Side-chain changes in a minibinder against ribosomal protein uL23

The site on large ribosomal subunit protein uL23 from Francisellaceae posed a mixed chemical problem. Aliphatic and aromatic side chains lay among charges of both signs, spread over helices, strands and loops, and a binder had to cover the nonpolar groups without stranding the polar ones. Variants of a 94-residue helical minibinder were compared at this site. All structures and binding outcomes below were computed, and none was measured.

Target sequence: MSSQEKILKTVVRPHVSDKTYGLSEANSTVVFEVARFANKYDVKDAIEQLFEVKVESVNILNVKGKARRFGRIEGRTKAWKKAYVKLVEGHDINFVGAE

Starting binder sequence: SEELRRRLLRIYRKILIIARRFARLSPDFRGRLRRIERISIRYLREIENANEIKLQRYLLMARIFIRFRRKVARRLRRAGIGEGAEEIVELNFQ

Predicted structure:
Amino acid sequence: MSSQEKILKTVVRPHVSDKTYGLSEANSTVVFEVARFANKYDVKDAIEQLFEVKVESVNILNVKGKARRFGRIEGRTKAWKKAYVKLVEGHDINFVGAE
Amino acid sequence: SEELRRRLLRIYRKILIIARRFARLSPDFRGRLRRIERISIRYLREIENANEIKLQRYLLMARIFIRFRRKVARRLRRAGIGEGAEEIVELNFQ
Repeated sequence: MSSQEKILKTVVRPHVSDKTYGLSEANSTVVFEVARFANKYDVKDAIEQLFEVKVESVNILNVKGKARRFGRIEGRTKAWKKAYVKLVEGHDINFVGAE
Repeated sequence: SEELRRRLLRIYRKILIIARRFARLSPDFRGRLRRIERISIRYLREIENANEIKLQRYLLMARIFIRFRRKVARRLRRAGIGEGAEEIVELNFQ
């Protein structure tokens, strides 16, 4: 897999919730869903090239599927890989109104 | 790829329409929505000549707006404003 191809495939989608939105503002941390093949170094490289920012650290978490029970609804969320990407001070990724 | 370019053009034309409409309806989000409008106009000009890294950036940015517009639509619905605006945002961005 070429270096460019890997960059294009590493980051799947941003993960946005009320909790992750607060992390972005308070601590320059942005959360993404990333490819299963990606390790923290792959994610750092991809984010730095995609958004032209510097990444301080990446923490990877493997999210397991969960059964949902609210209101007797039965279902299971899919497993996926989550990356917490901390940006170097002074850098951000402004997804709302970017750049 | 040409397929991704065509998809992004469709997506950002929709984002532009939605951002303009929501900015008129929602004082709380107006500044952010007008920024989204300006950036969408810029991206629409740039997509034809953008390299693959930039195209992927534009796609990731669009996905953030798609999630954000749900927040705005919910706020407008609670205020009794949102029926027509929701029809626009329910459009498939695929």

Each design was made from the best binder so far, called the parent, and compared with it. Mutations always refer to the binder.

The first design carried L60I in helix 3, and its predicted affinity stayed about the same. Binder Leu60 had rested against target Val11, Arg13 and Phe51. Isoleucine kept Val11 and Phe51 and exchanged Arg13 for Pro14, suggesting that either aliphatic shape suited this largely nonpolar patch. The starting binder remained the parent.

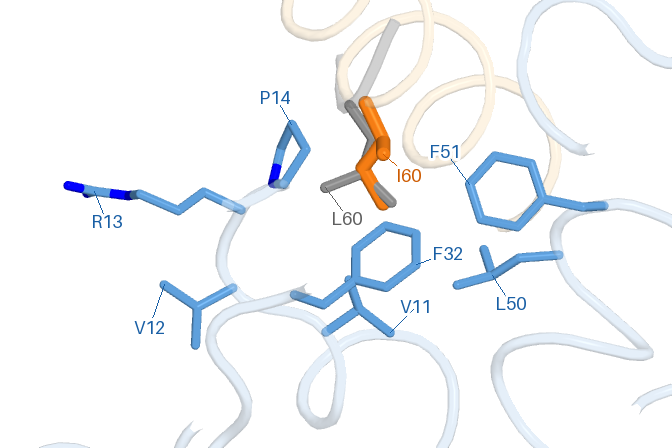
L60I near target Val11, Arg13, Pro14 and Phe51, with the old side chain in gray, the new one in orange and target residues in blue. In every panel, a dashed line is a polar contact in that particular model; the text follows the consensus of the predictions, so the two can differ.

Introducing R42H and R57W lowered predicted binding sharply. Binder Arg42, in helix 2, had formed a salt bridge with target Glu99. Binder Arg57, in helix 3, had hydrogen-bonded to the backbone of target Leu50, lain against Phe51 and paired with Glu52. The variant could not be placed reliably on the target, so the loss of these interactions was only a plausible cause. Neither mutation was kept.

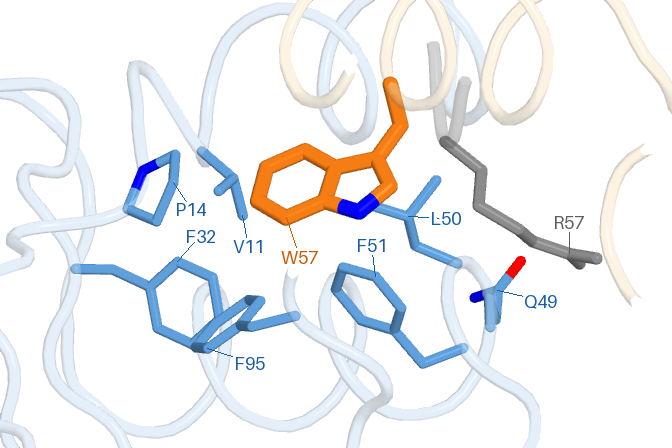
R57W with target Gln49, Leu50, Phe51 and Phe95.

The R67Q variant's modelled grip was tighter than the parent's. Binder Arg67, in helix 3, had only grazed target Val16, whereas glutamine settled against it and made a backbone hydrogen bond to target Tyr21. Farther along the helix, binder Lys71 reached target Tyr21 and Glu25, and binder Arg74 paired with target Asp18. The shorter, neutral side chain may have let this stretch seat more closely, outweighing contacts lost at target Leu8 and Val96. This design became the parent.

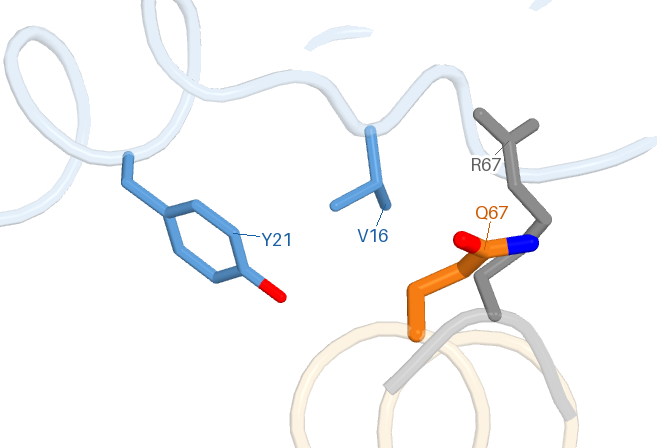
R67Q beside target Val16 and Tyr21.

Predicted affinity for the variant with R32K and I64W went up. Binder Ile64, in helix 3, had touched only target Pro14, while tryptophan spread across Pro14, Val16, Phe95 and Val96. In helix 2, binder Lys32 preserved the arginine's salt bridge to target Glu25 and traded contact with Phe95 for a hydrogen bond to Tyr21. Burial of nonpolar surface by the broad indole ring was a likely contributor, although neither mutation was tested alone. Both were carried forward.

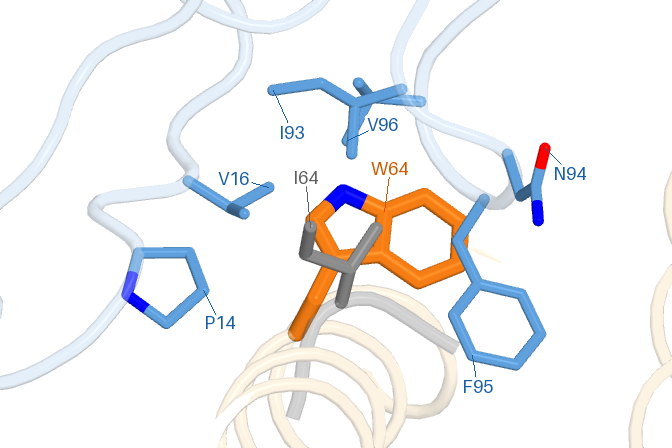
I64W among target Pro14, Val16, Phe95 and Val96.

Introducing K32V left predicted binding essentially intact. Valine gave up the lysine's hydrogen bond to target Tyr21 and salt bridge to Glu25, and leaned on target Val96 instead. Either those polar interactions were worth little or the new nonpolar contact offset them. The parent kept Lys32.

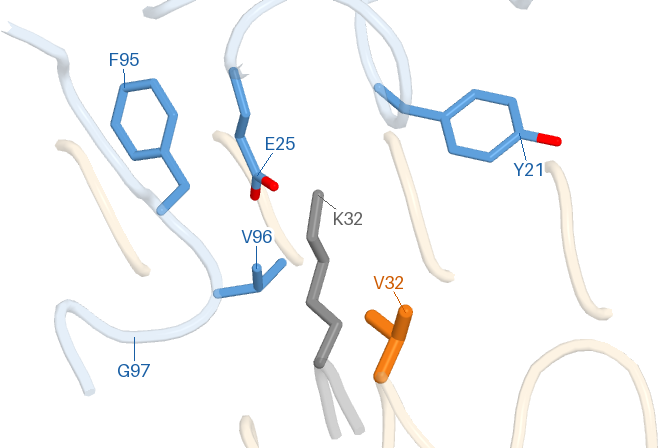
K32V with target Tyr21, Glu25 and Val96.

With I36L and R57N, the modelled grip was far looser. Binder Ile36, in helix 2, had made no lasting contact with the target, whereas binder Arg57 had engaged target Leu50, Phe51 and Glu52. Asparagine lacks the length and charge for that role, which made it the likelier cause, but no dependable bound structure emerged to support this. The design was set aside.

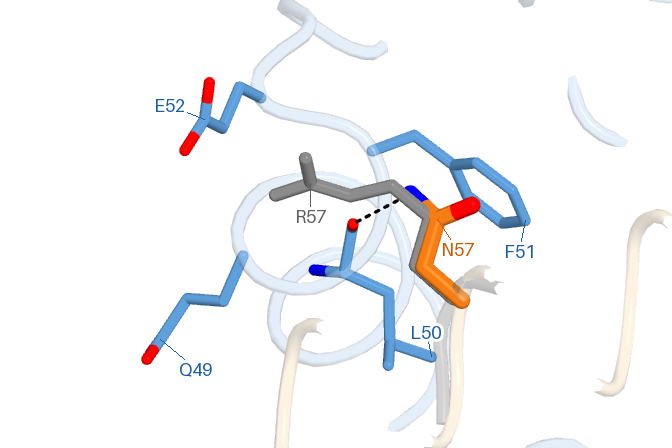
R57N near target Leu50, Phe51 and Glu52.

Predicted affinity for the variant with R57L and R74K went down. Binder Leu57 still met target Phe51, but its side chain could neither hydrogen-bond to the Leu50 backbone nor pair with target Glu52. In helix 3, binder Lys74 lost the arginine's marginal contact with target Asp18. The result suggested that nonpolar contact alone was insufficient at position 57, though both mutations may have contributed. Neither was retained.

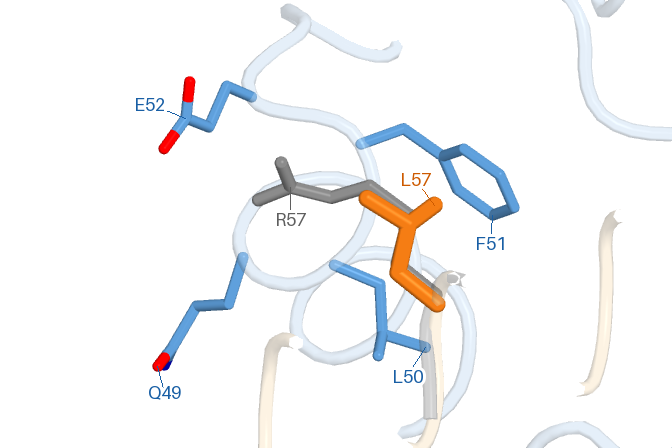
R57L near target Leu50, Phe51 and Glu52.

Introducing I36M and K71I raised predicted binding. Binder Lys71, in helix 3, had formed a salt bridge with target Asp18 in this parent, and isoleucine replaced it with close contacts to target Ser17 and Tyr21. Binder Phe29 and Lys32 also came to rest against Tyr21, the lysine losing its hydrogen bond there. Fuller enclosure of the aromatic ring may have been worth more than the ion pair. Binder Met36 had no steady target contact, but an indirect effect could not be excluded. Both mutations entered the parent.

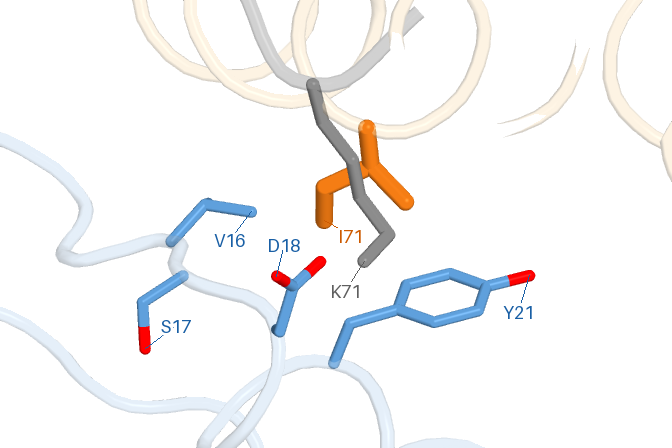
K71I beside target Ser17, Asp18 and Tyr21.

The variant with K32R and F68D had a much looser modelled grip. Binder Phe68, in helix 3, had lain against target Tyr21. Aspartate still touched that residue and hydrogen-bonded to it, but binder Phe29 lost its contact there. Binder Arg32 hydrogen-bonded to Tyr21 and touched target Val96, without the lysine's salt bridge to Glu25. Stripping water from a carboxylate in nonpolar surroundings probably cost more than the new bonds returned. The parent was unchanged.

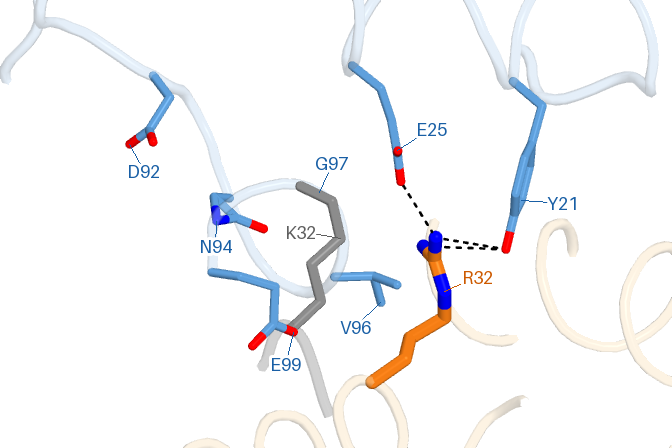
K32R with target Tyr21, Glu25 and Val96.

Predicted affinity for the variant with L60F and R74K fell steeply. Binder Leu60 had contacted target Val11 and Phe51, and phenylalanine added Val12, Arg13, Pro14 and Leu50. However, binder Gln56 lost its hydrogen bond to the backbone of target Leu8 and its contact with Leu50. Since binder Lys74 kept the salt bridge to target Asp18, crowding by the larger ring was the more likely explanation. Both mutations were dropped.

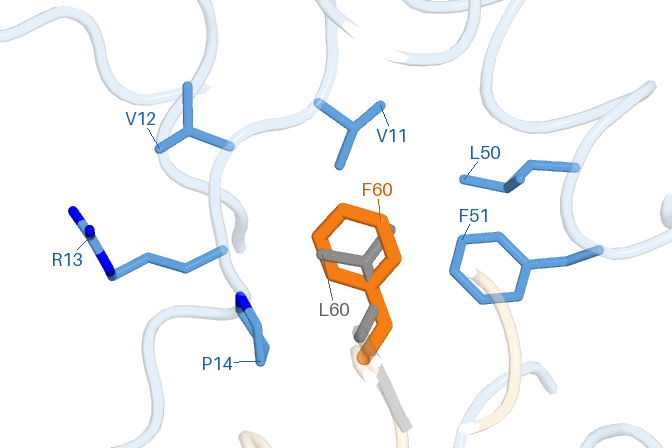
L60F among target Val11, Val12, Arg13, Pro14, Leu50 and Phe51.

Introducing I39R and R57I greatly lowered predicted binding. In helix 2, binder Arg39 kept the isoleucine's contact with target Asn94 and added hydrogen bonds to the backbone of Asn94 and Phe95. Binder Ile57 merely rested on target Leu50, without the arginine's hydrogen bond, salt bridge or contact with Phe51. Binder Ile53 and Gln56 also let go of Leu50, suggesting that this part of helix 3 had been unseated. The design was not kept.

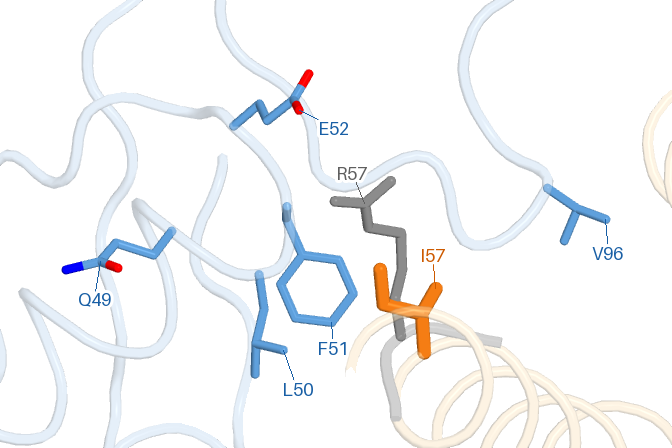
R57I near target Leu50, Phe51 and Glu52.

With I39T and Y43A, both in helix 2, the modelled grip was about as tight as before. Binder Thr39 exchanged the isoleucine's contact with target Asn94 for contact with Val96 and a hydrogen bond to its backbone. Neither tyrosine nor alanine at binder position 43 engaged the target consistently, which may explain why removing the ring was tolerated. The parent stayed as it was.

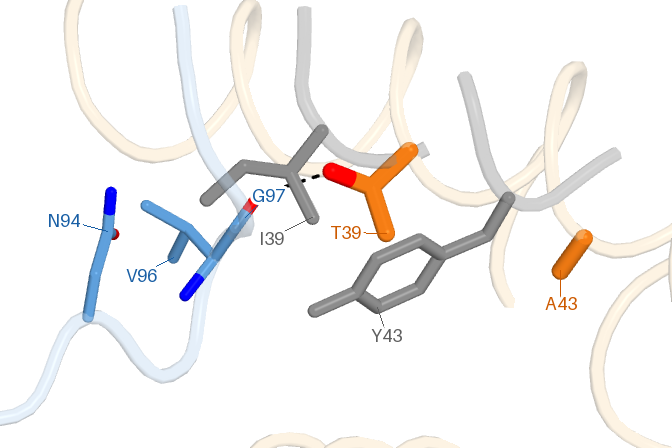
I39T and Y43A with target Asn94, Val96 and Gly97.

Predicted affinity for the variant with I53P and R57Q dropped far below the parent's. Binder Ile53 had contacted target Leu8 and Leu50, whereas proline met Gln4 and Leu8. Binder Gln57 retained the hydrogen bond to the Leu50 backbone but lost target Phe51 and Glu52, and binder Gln56 lost its hydrogen bond to target Leu8. Proline, which lacks a backbone amide hydrogen, may have disturbed helix 3 and compounded the loss of the arginine. Neither mutation was carried forward.

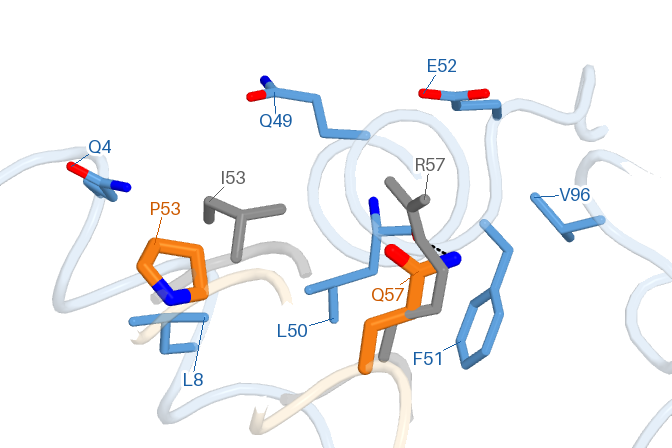
I53P and R57Q near target Gln4, Leu8, Leu50, Phe51 and Glu52.

Introducing I39H and R63D raised predicted binding. Binder Arg63, in helix 3, had hydrogen-bonded to the backbone of target Val12 but held its positive charge close to target Arg13. Aspartate formed a salt bridge with Arg13 and nestled against it and Pro14. At binder position 39, contact shifted from target Asn94 to Phe95. Turning repulsion into attraction was the simplest explanation, although the histidine may have shared in the gain. This design became the parent.

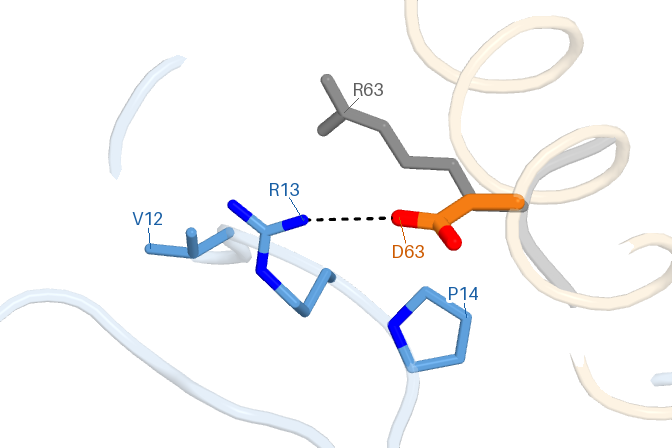
R63D beside target Val12, Arg13 and Pro14.

The variant with K32R and H39D had a modelled grip neither clearly tighter nor looser. Binder Arg32 kept the lysine's contacts and added a hydrogen bond to target Tyr21 and a salt bridge to Asp92. Binder Asp39 lost the histidine's contact with target Phe95 and only brushed Asn94 and Gly97. The changes may have cancelled, or both may have mattered little. The parent was retained.

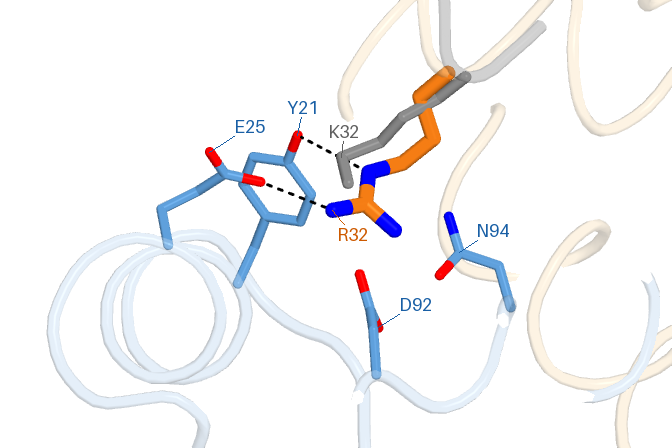
K32R with target Tyr21, Glu25 and Asp92.

Predicted affinity for the variant with F29Y and I53S went down. Binder Ile53 had covered target Ile7, Leu8 and Leu50, a nonpolar patch that the small, polar serine scarcely reached. In a binder loop, Tyr29 lost the phenylalanine's contact with target Tyr21. Reduced nonpolar burial at either position could have accounted for the decline, and neither mutation was kept.

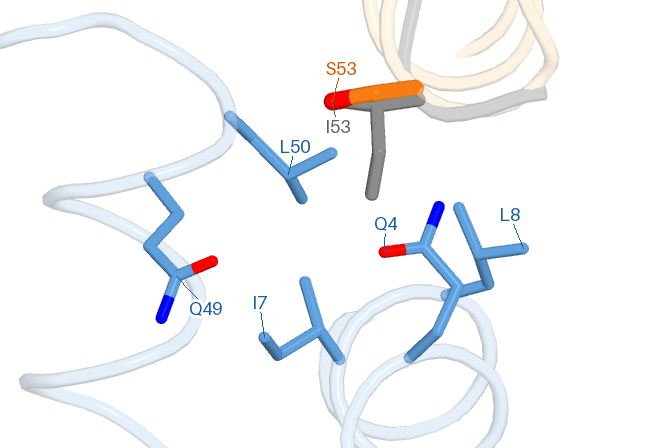
I53S near target Ile7, Leu8, Gln49 and Leu50.

The best design overall combined R32K, I36M, I39H, R63D, I64W, R67Q and K71I. Its predicted binding was far better than that of the starting binder, and its interface was modelled with confidence.

Final binder sequence: SEELRRRLLRIYRKILIIARRFARLSPDFRGKLRRMERHSIRYLREIENANEIKLQRYLLMADWFIQFRRIVARRLRRAGIGEGAEEIVELNFQ

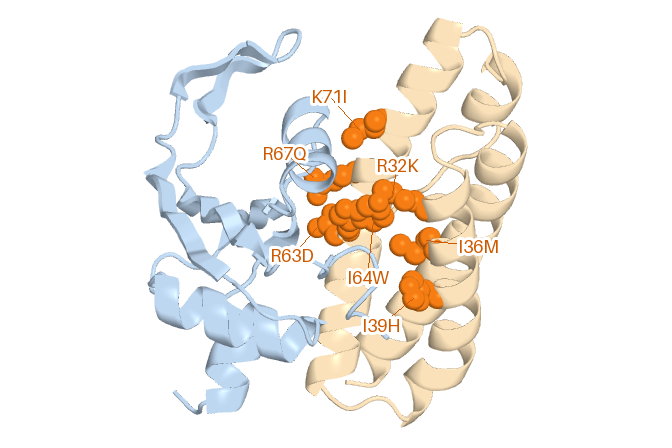
The whole final complex, with the target in pale blue, the binder in pale orange and side chains that differ from the start as orange spheres.

The predictions favored an interface carried by binder helix 3, though paired mutations left most individual roles inferred. At one end, they favored nonpolar Ile53 against target Ile7, Leu8 and Leu50, with binder Gln56 alongside. Binder Arg57 offered the reach, hydrogen bonding and charge to engage target Leu50, Phe51 and Glu52 together, and every design that replaced it fared worse. Position 60 suited leucine or isoleucine, and position 63 an acidic side chain facing target Arg13. A large aromatic at 64 spanned target Pro14, Val16 and Phe95, while neutral Gln67 on the binder hydrogen-bonded to the backbone of Pro14 and Val16. Nonpolar binder residues Phe29, Phe68 and Ile71 gathered around target Tyr21, and binder Arg74 paired with target Asp18. Positions 32, 39 and 43 in helix 2 were more permissive. The predictions disfavored designs that removed Arg57 or placed proline or serine at 53, a bulky ring at 60, or a carboxylate at 68.